Mutating a minibinder against a bacterial redoxin

The surface that the binder covered on this redoxin domain-containing protein from Pseudomonadota was made mostly of loops. It included an exposed tryptophan and proline, a phenylalanine beside a glutamate, a glycine-rich stretch of backbone and part of the N-terminal tail.

Target sequence: MKRPVHELGIVGQLAPAWSAQRWVDAQGRPRAPLTLSNLSGRWKILFCFQSWCPGCHSHGAPTMRALVQGLAGQDSVALLAVQTVFEGFEVNTYDAMLGFQAEQRLSIPFAHDPGDAATGLRSDILMRYRTGGTPWFIVIDPQDRVVFNDFHVDADGLVRQVAPGVDSASGEEPLA

Starting binder, a three-helix design of 75 residues: MRKYEEMMRYQRERLEEYFRKVGLDVSELPEELVEEVVEEFSERAAVLIYLETPEEIREYLLEIVERARERLRRR

Predicted starting complex, target first:
């Protein structure tokens, strides 16, 4: 029997529903939860992080900033961050998530997916998507299938895949 | 918001605990490698949730060390 570690992620499967109840908008203001249903027909790119994670600060957030910049104005793509808490429950709090959003200048919706330290439950997204840790990236296509998950993603490559007409110089044709 | 040094200290303590549980000792690693191992561990620690035996955990921790060693040599 193969070890579970090389079976991370769920590429090829329908995306599990999100149960996180505490969301903030791009400016850190509380908002109603986003769901797969709300975002039907869009690409969904999730950045899974924890506020205390060194790699989330040093390369996860910069990767997401590059995606935000490269996909600016693309209504067909939803960019989201989720704090998928599986350890350090007293540090990786909702308030720490707000701090992370502001510090990293990520003007996208954030969700707190906290698990439950008292019962040992961990983030629902971590468990259902079988994430490898943080940072972790999940790409869900317009039909709600998971098509990519990994610790790292090539931001430029992903922009081209989900928004093929975004390549800048020769593609600007305003309809106005 | 946490300073990098404080975050790395939390993760080092957890790494040391897992090493002890499987008969490994962080103090036996070259000091220049330890920081790289802690960082690699912190990024991949959720995998430990899916492992069931001390042997699986030990093998994974040794893989983390090897990944860190390779990253350090490439720099």
């Amino acid at each position: 029997m193969k070890r579970p570690v090389h079976e991370l992620g769920i590429v090829g499967q329908l995306a599990p529903a999100w149960s996180a109840q505490r969301w903030v908008d791009a400016q850190g203001r509380p908002r109603a939860p986003l769901t797969l249903s709300n975002l039907s027909g869009r690409w969904k790119i999730l950045f899974c992080f924890q506020s205390w994670c060194p790699g989330c600060h040093s390369h996860g957030a910069p990767t997401m900033r590059a995606l935000v910049q490269g996909l600016a104005g693309q209504d067909s793509v939803a960019l989201l961050a989720v704090q998928t808490v599986f350890e350090g429950f007293e540090v990786n709090t909702y308030d720490a998530m707000l701090g992370f959003q502001a510090e990293q200048r990520l003007s996208i919706p954030f969700a707190h997916d906290p698990g439950d330290a008292a019962t040992g439950l961990r983030s629902d997204i971590l468990m259902r998507y079988r994430t490898g840790g943080t940072p972790w990236f999940i790409v869900i296509d317009p039909q709600d299938r998971v098509v990519f998950n990994d610790f790292h993603v090539d931001a430029d490559g992903l922009v081209r895949q989900v928004a093929p007409g975004v390549d800048s110089a020769s593609g600007e044709e305003p309809l106005a | 918001m946490r300073k990098y040094e404080e975050m790395m200290r939390y993760q080092r303590e957890r790494l040391e605990e897992y090493f002890r549980k499987v008969g490994l000792d962080v103090s036996e690693l070259p000091e220049e490698l330890v920081e790289e191992v802690v960082e690699e561990f912190s990024e991949r620690a959720a995998v430990l949730i899916y492992l069931e035996t001390p042997e699986e955990i030990r093998e994974y921790l040794l893989e983390i060390v090897e990944r860190a060693r390779e990253r350090l040599r490439r720099r």

Nothing was measured in a laboratory: the structures were modelled, and each effect was judged from a computed score for the interface.

At the start, the binder's first helix lay across target W52 and P54, with binder Q11 and R14 reaching target E87. Its second helix ran along target F86 and G132 to P135, and ended with binder Y50 near target L8 and R130. Each variant was made from the incumbent, the best design up to that point, and compared with it. All mutations were in the binder.

The first variant, R14M, A46P and E59K, was inferior by the score. R14 had formed a salt bridge with target E87, A46 had rested on target F86, and E59, in the third helix, had no lasting contact. The variant could not be placed on the target with confidence, so its contacts were unknown. Methionine cannot keep a salt bridge, and proline tends to disrupt a helix, so either may have contributed.

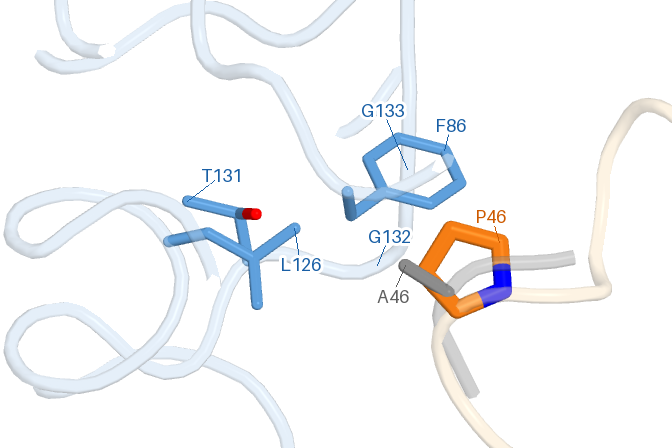
A46P is shown near target F86 and T131 to G133, with the old side chain gray, the new one orange and target residues blue. In every panel, a dashed line is a polar contact in that particular model; only those that persist from model to model count as bonds in the text.

With M7F and I49L, computed binding went up. In the first helix, F7 kept the methionine's contacts with target W52 and P54 but gave up target H57. In the second, L49 met the same target residues as the isoleucine: F86, R122 and M127. An aromatic ring plausibly suited the tryptophan and proline, and leucine favors helices more than isoleucine does, though the two effects could not be separated. Both mutations were carried forward.

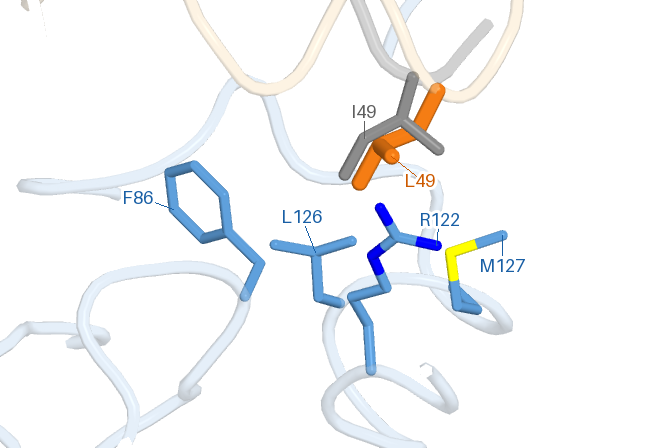
I49L is shown with target F86, R122, L126 and M127.

E6Q with Y50F left the score about level. Position 6 went from no regular contact to grazing target V91. Without its hydroxyl, position 50 lost hydrogen bonds to the backbone of target L126 and T131, but the ring still lay against target M127 and R130. Binder A46 and V47 meanwhile gained backbone hydrogen bonds with target G132, which may have offset the loss. The incumbent stayed.

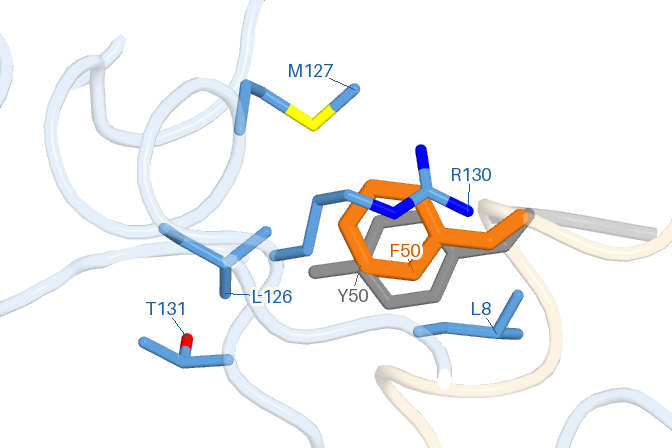
Y50F is shown among target L8, L126, M127, R130 and T131.

E43G, L48F and L49Q, all in the second helix, were expected to make a stronger binder. E43 had only brushed target G132 and F151 in the incumbent, whereas G43 made a backbone hydrogen bond with target T134. Q49 gave up target F86 but hydrogen-bonded to target R122, and position 48 stayed off the interface. Binder A46 and V47 also bonded to the backbone of target G132. Removing a side chain may have let the helix settle against this loop, while the amide suited the arginine. This variant became the incumbent.

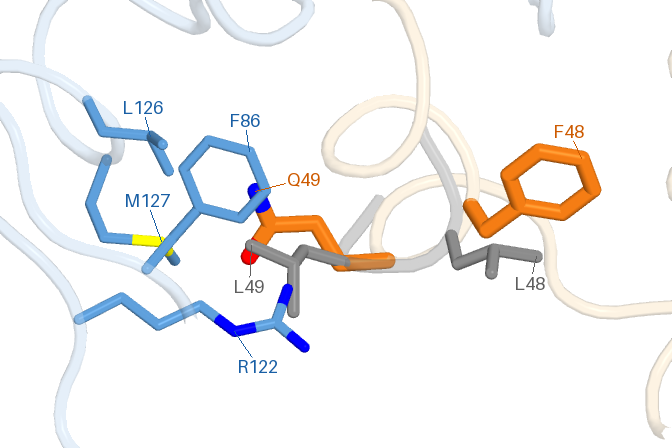
L49Q and L48F are shown with target F86, R122, L126 and M127.

Computed binding fell steeply with Q49R, Y50H and L51M. R49 found the backbone of target F86, but replaced the hydrogen bond to target R122 with a positive charge close to that arginine. The smaller H50 still bonded to the backbone of target T131 but no longer reached target L8. In the following loop, position 51 moved from the edge of target V5 onto target H6. Charge repulsion and poorer filling at position 50 were both plausible causes.

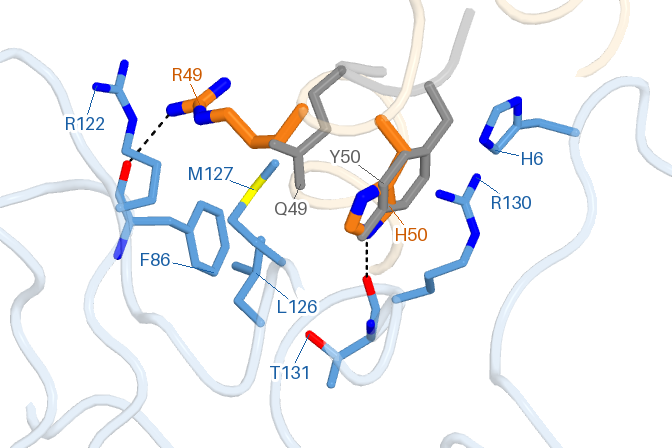
Y50H and Q49R are shown near target H6, F86, R122, R130 and T131.

K3F and E5D, near the start of the first helix, made no appreciable difference to the score. Neither original residue had a lasting contact. F3 reached target V91 and binder M1 picked up target H57, while D5 stayed clear and the bond from binder G43 to target T134 disappeared. The extra contacts at this edge brought no net benefit, and the incumbent was retained.

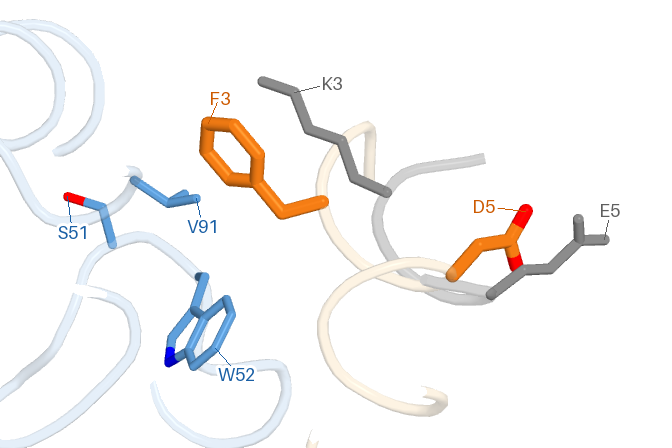
K3F and E5D are shown with target S51, W52 and V91.

Combining K3F with Q11K and L72A gave an expected weaker binder. F3 now lay against target S51, W52 and V91, and K11 turned the glutamine's hydrogen bond to target E87 into a salt bridge. Position 72, in the third helix, touched the target in neither form, and binder G43 again lost target T134. Since K3F had been tolerated alongside E5D, suspicion fell on the lysine or on weakened packing within the binder from L72A.

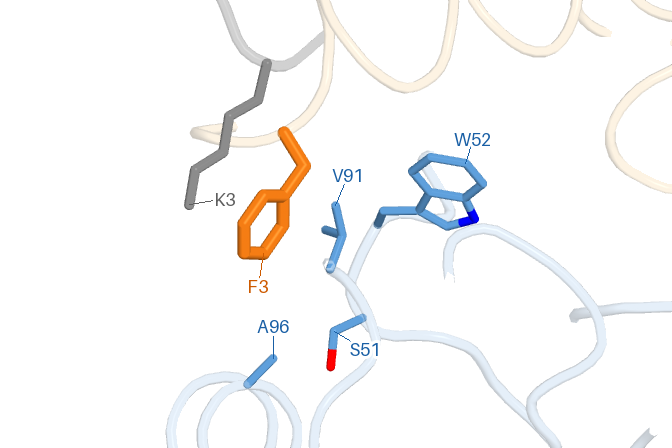
K3F is shown beside target S51, W52, V91 and A96.

Q11E, S42R and R44E together were far inferior by the score. Q11 had hydrogen-bonded to target E87, S42 had lain just within reach of it, and R44 had leaned on target F151. No reliable placement emerged for the variant. An acid facing E87 and a bulky residue at position 42 were possible liabilities, but there were no new contacts to confirm either.

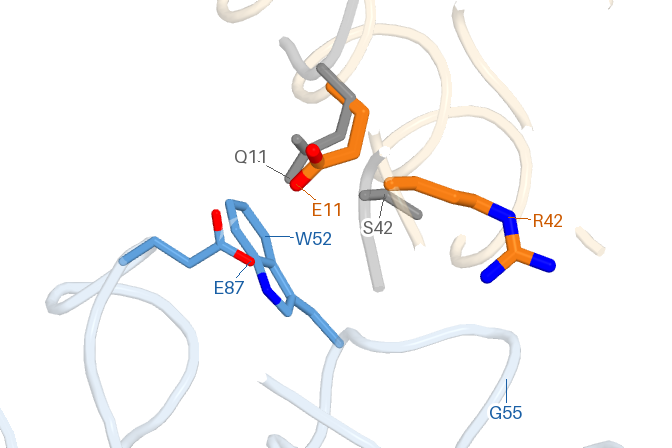
Q11E and S42R are shown with target W52, G55 and E87.

When Q11E was joined by L51Q and E56D, computed binding dropped sharply. Here the model did put E11 close to target E87, with two negative charges replacing a hydrogen bond. Q51 bonded to the backbone of target V5, which the leucine had only skimmed, and D56 in the third helix newly touched the same valine. Binder A46 and V47, however, lost their backbone bonds to target G132. Gains at the target's tail apparently could not pay for the repulsion and the loosened second helix.

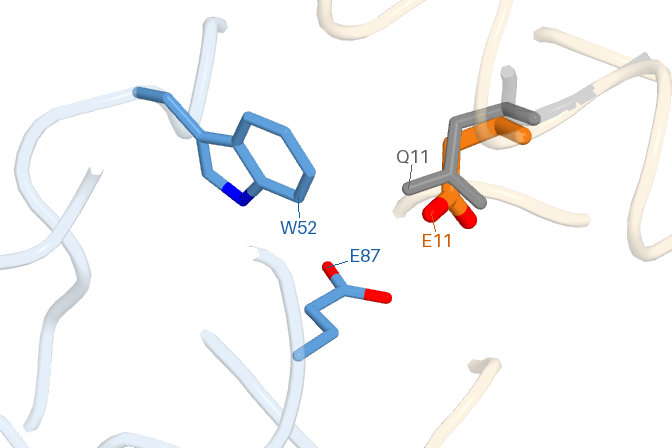
Q11E is shown next to target W52 and E87.

Q11K paired with P30D was expected to be a much weaker binder. K11 again exchanged a hydrogen bond for a salt bridge with target E87, and position 30, in a binder loop, stayed away from the target. Backbone bonds from binder G43 to target T134 and from binder A46 to target G132 were lost. With binder R14 already paired to E87, a second cation may have added little, although removing the proline could also have unsettled the fold.

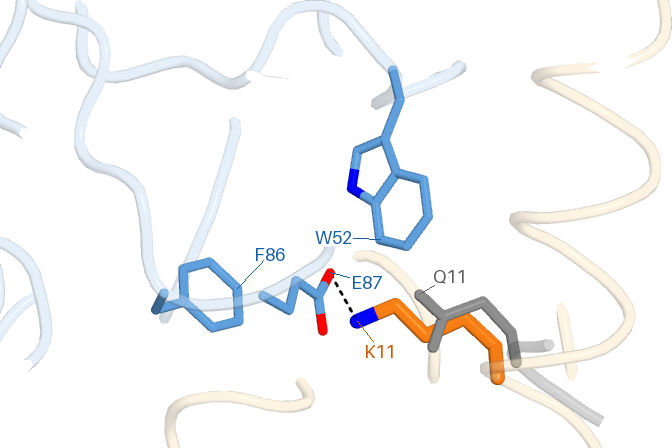
Q11K is shown with target W52, F86 and E87.

The score ranked F7W with Y50L as greatly inferior. W7 kept target W52 and P54 but lost target C53. L50 only grazed target P4 and L8, giving up the tyrosine's packing against target R130 and T131 and its hydrogen bonds to the target backbone. The whole binder shifted, and its Y60 came onto target V5. Set against the tolerated Y50F, this suggested that position 50 needed a large ring, though the bulkier tryptophan may have shared the blame.

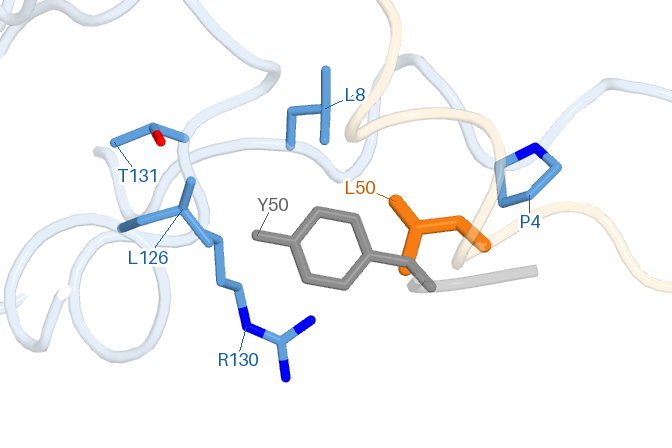
Y50L is shown among target P4, L8, L126, R130 and T131.

S42G and I57A sent computed binding up by a large margin. G42, in the second helix, lightly touched target F86 as well as the E87 that the serine had skimmed. Position 57, in the third helix, had no steady contact before or after. The clearest gain was distant, where binder K3 settled against target S51, W52 and V91. Smaller side chains may have let the helices adjust, but the contacts did not explain the size of the effect. Both mutations entered the incumbent.

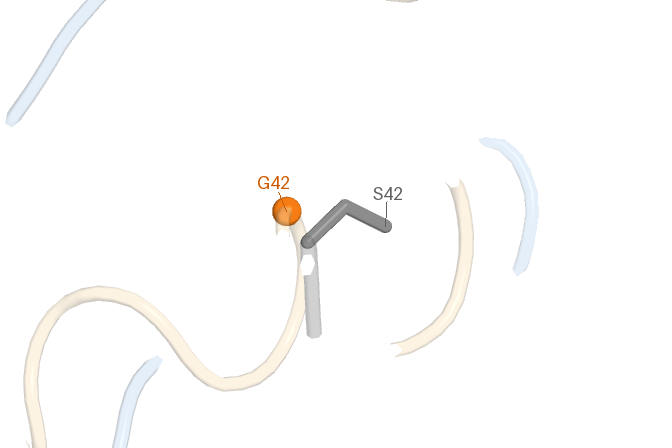
S42G is shown, with no target residue near enough to be drawn.

R44T, A45V and A46S, consecutive in the second helix, were markedly inferior by the score. T44 retained target F151, and V45 pressed on target F86, which the alanine had only brushed. S46 hydrogen-bonded to the backbone of target T131, G132 and G133, but lacked the alanine's packing against F86. Binder Y50 lost target T131, and binder Q49 lost target M127. The serine may have competed with Y50 for the loop, and two beta-branched residues may have strained the helix.

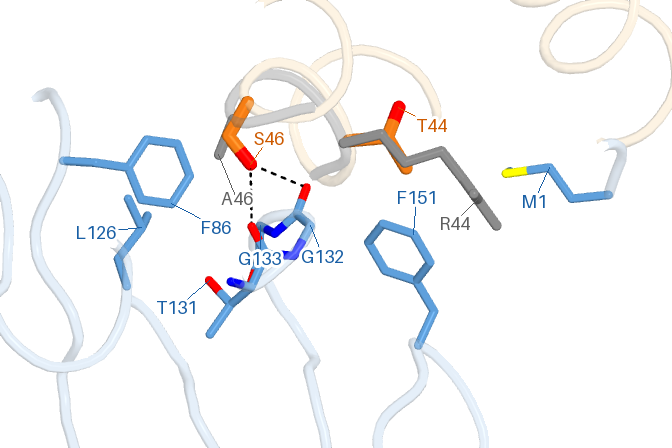
A46S and R44T are shown with target F86, T131 to G133 and F151.

For K3R, Q11M and E56V, computed binding went down. R3 in the binder kept target W52 and V91 and traded target S51 for a salt bridge with target E103. M11 touched target E87 but no longer hydrogen-bonded to it, and V56 lost the glutamate's faint contact with target V5. Binder Q49 and Y50 also let go of target M127 and some packing on target T131, respectively. A nonpolar side chain against a carboxylate was a likely cost.

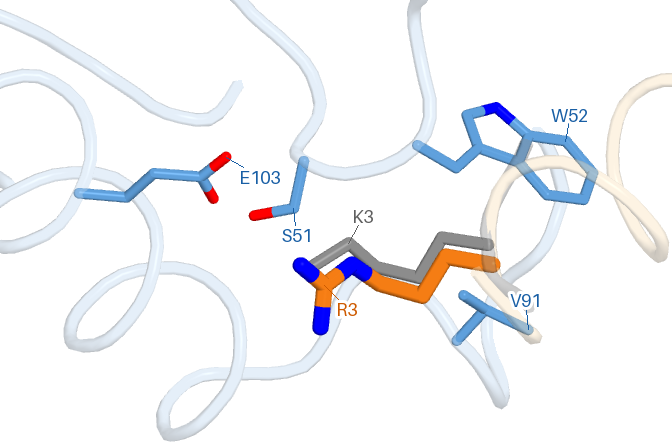
K3R is shown with target S51, W52, V91 and E103.

A weaker binder was expected from R14A and A46L. A14 lost the salt bridge to target E87. L46 kept the alanine's contacts with target F86 and G132 and added target L126 and G133, yet binder Y50 lost its hold on target T131 and binder Q49 left target M127. The leucine may have crowded its neighbors, an effect that could not be told apart from the missing charge.

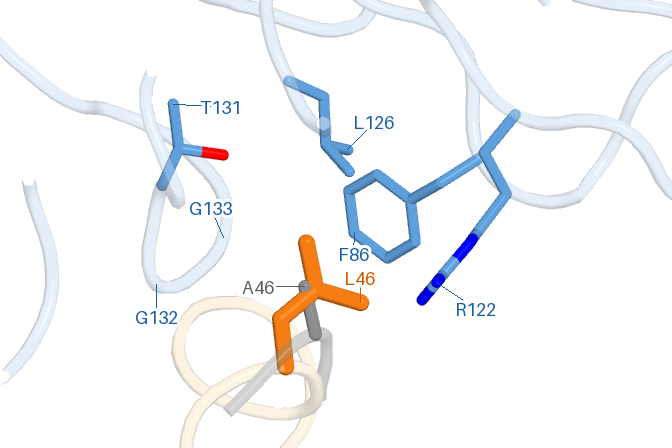
A46L is shown among target F86, R122, L126 and T131 to G133.

R14M, L51Y and E56K brought a large fall in computed binding. M14 made no lasting contact in place of the salt bridge to target E87. Y51 skimmed target P4 and V5 instead of target H6, and K56 lost the slight contact with V5. Binder K3 also left target S51 and W52, and binder E39 left target P54. Losing the arginine may have loosened the first helix, with little compensation at the target's tail.

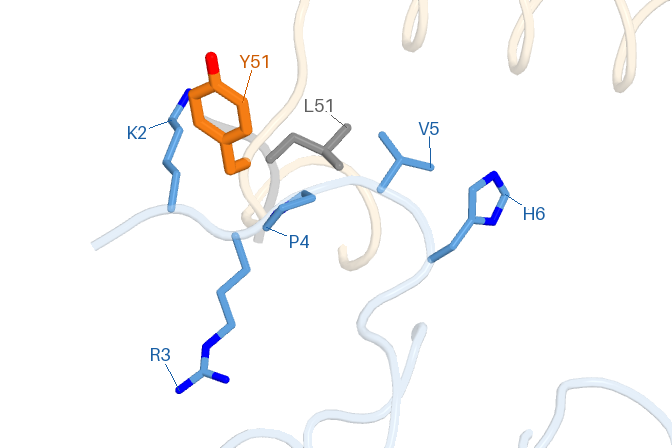
L51Y is shown beside the target's tail, from K2 to H6.

The best design overall was therefore the incumbent produced by S42G and I57A, which also carried M7F, E43G, L48F and I49Q. It was far superior to the starting design by the score, and its interface was predicted with confidence.

Final sequence: MRKYEEFMRYQRERLEEYFRKVGLDVSELPEELVEEVVEEFGGRAAVFQYLETPEEAREYLLEIVERARERLRRR

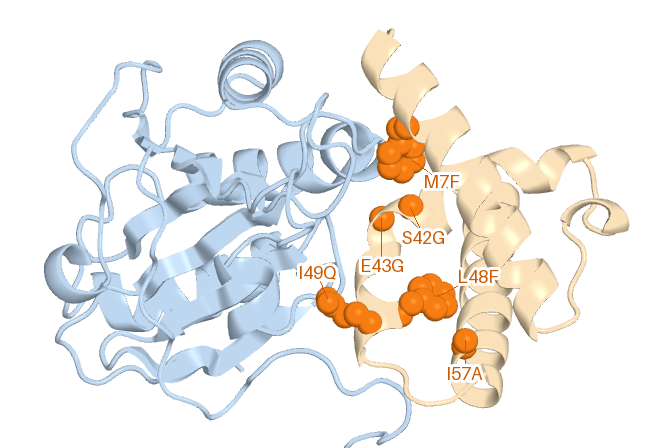
The final complex is shown with the target pale blue, the binder pale orange and side chains that differ from the start as orange spheres.

Because mutations always came in groups, the preferences at single positions remained inferences. On the first helix, the predictions favored phenylalanine at 7 against target W52, C53 and P54, with Y10 also on W52. They favored a neutral amide at 11 and arginine at 14, both facing target E87. Every variant that replaced either of these two was inferior, even when lysine at 11 made a salt bridge.

On the second helix, the predictions favored small residues, with glycine at 42 and 43 and alanine at 46, and a close approach in which A46 and V47 bonded to the backbone of target G132. They also favored glutamine at 49 beside target R122, and a large aromatic ring at 50 against target R130, with tyrosine retained and phenylalanine tolerated. The changes to avoid, on this computed evidence, were an acid at 11, a positive charge at 49, loss of the arginine at 14, proline, serine or leucine at 46, and a smaller side chain such as histidine or leucine at 50.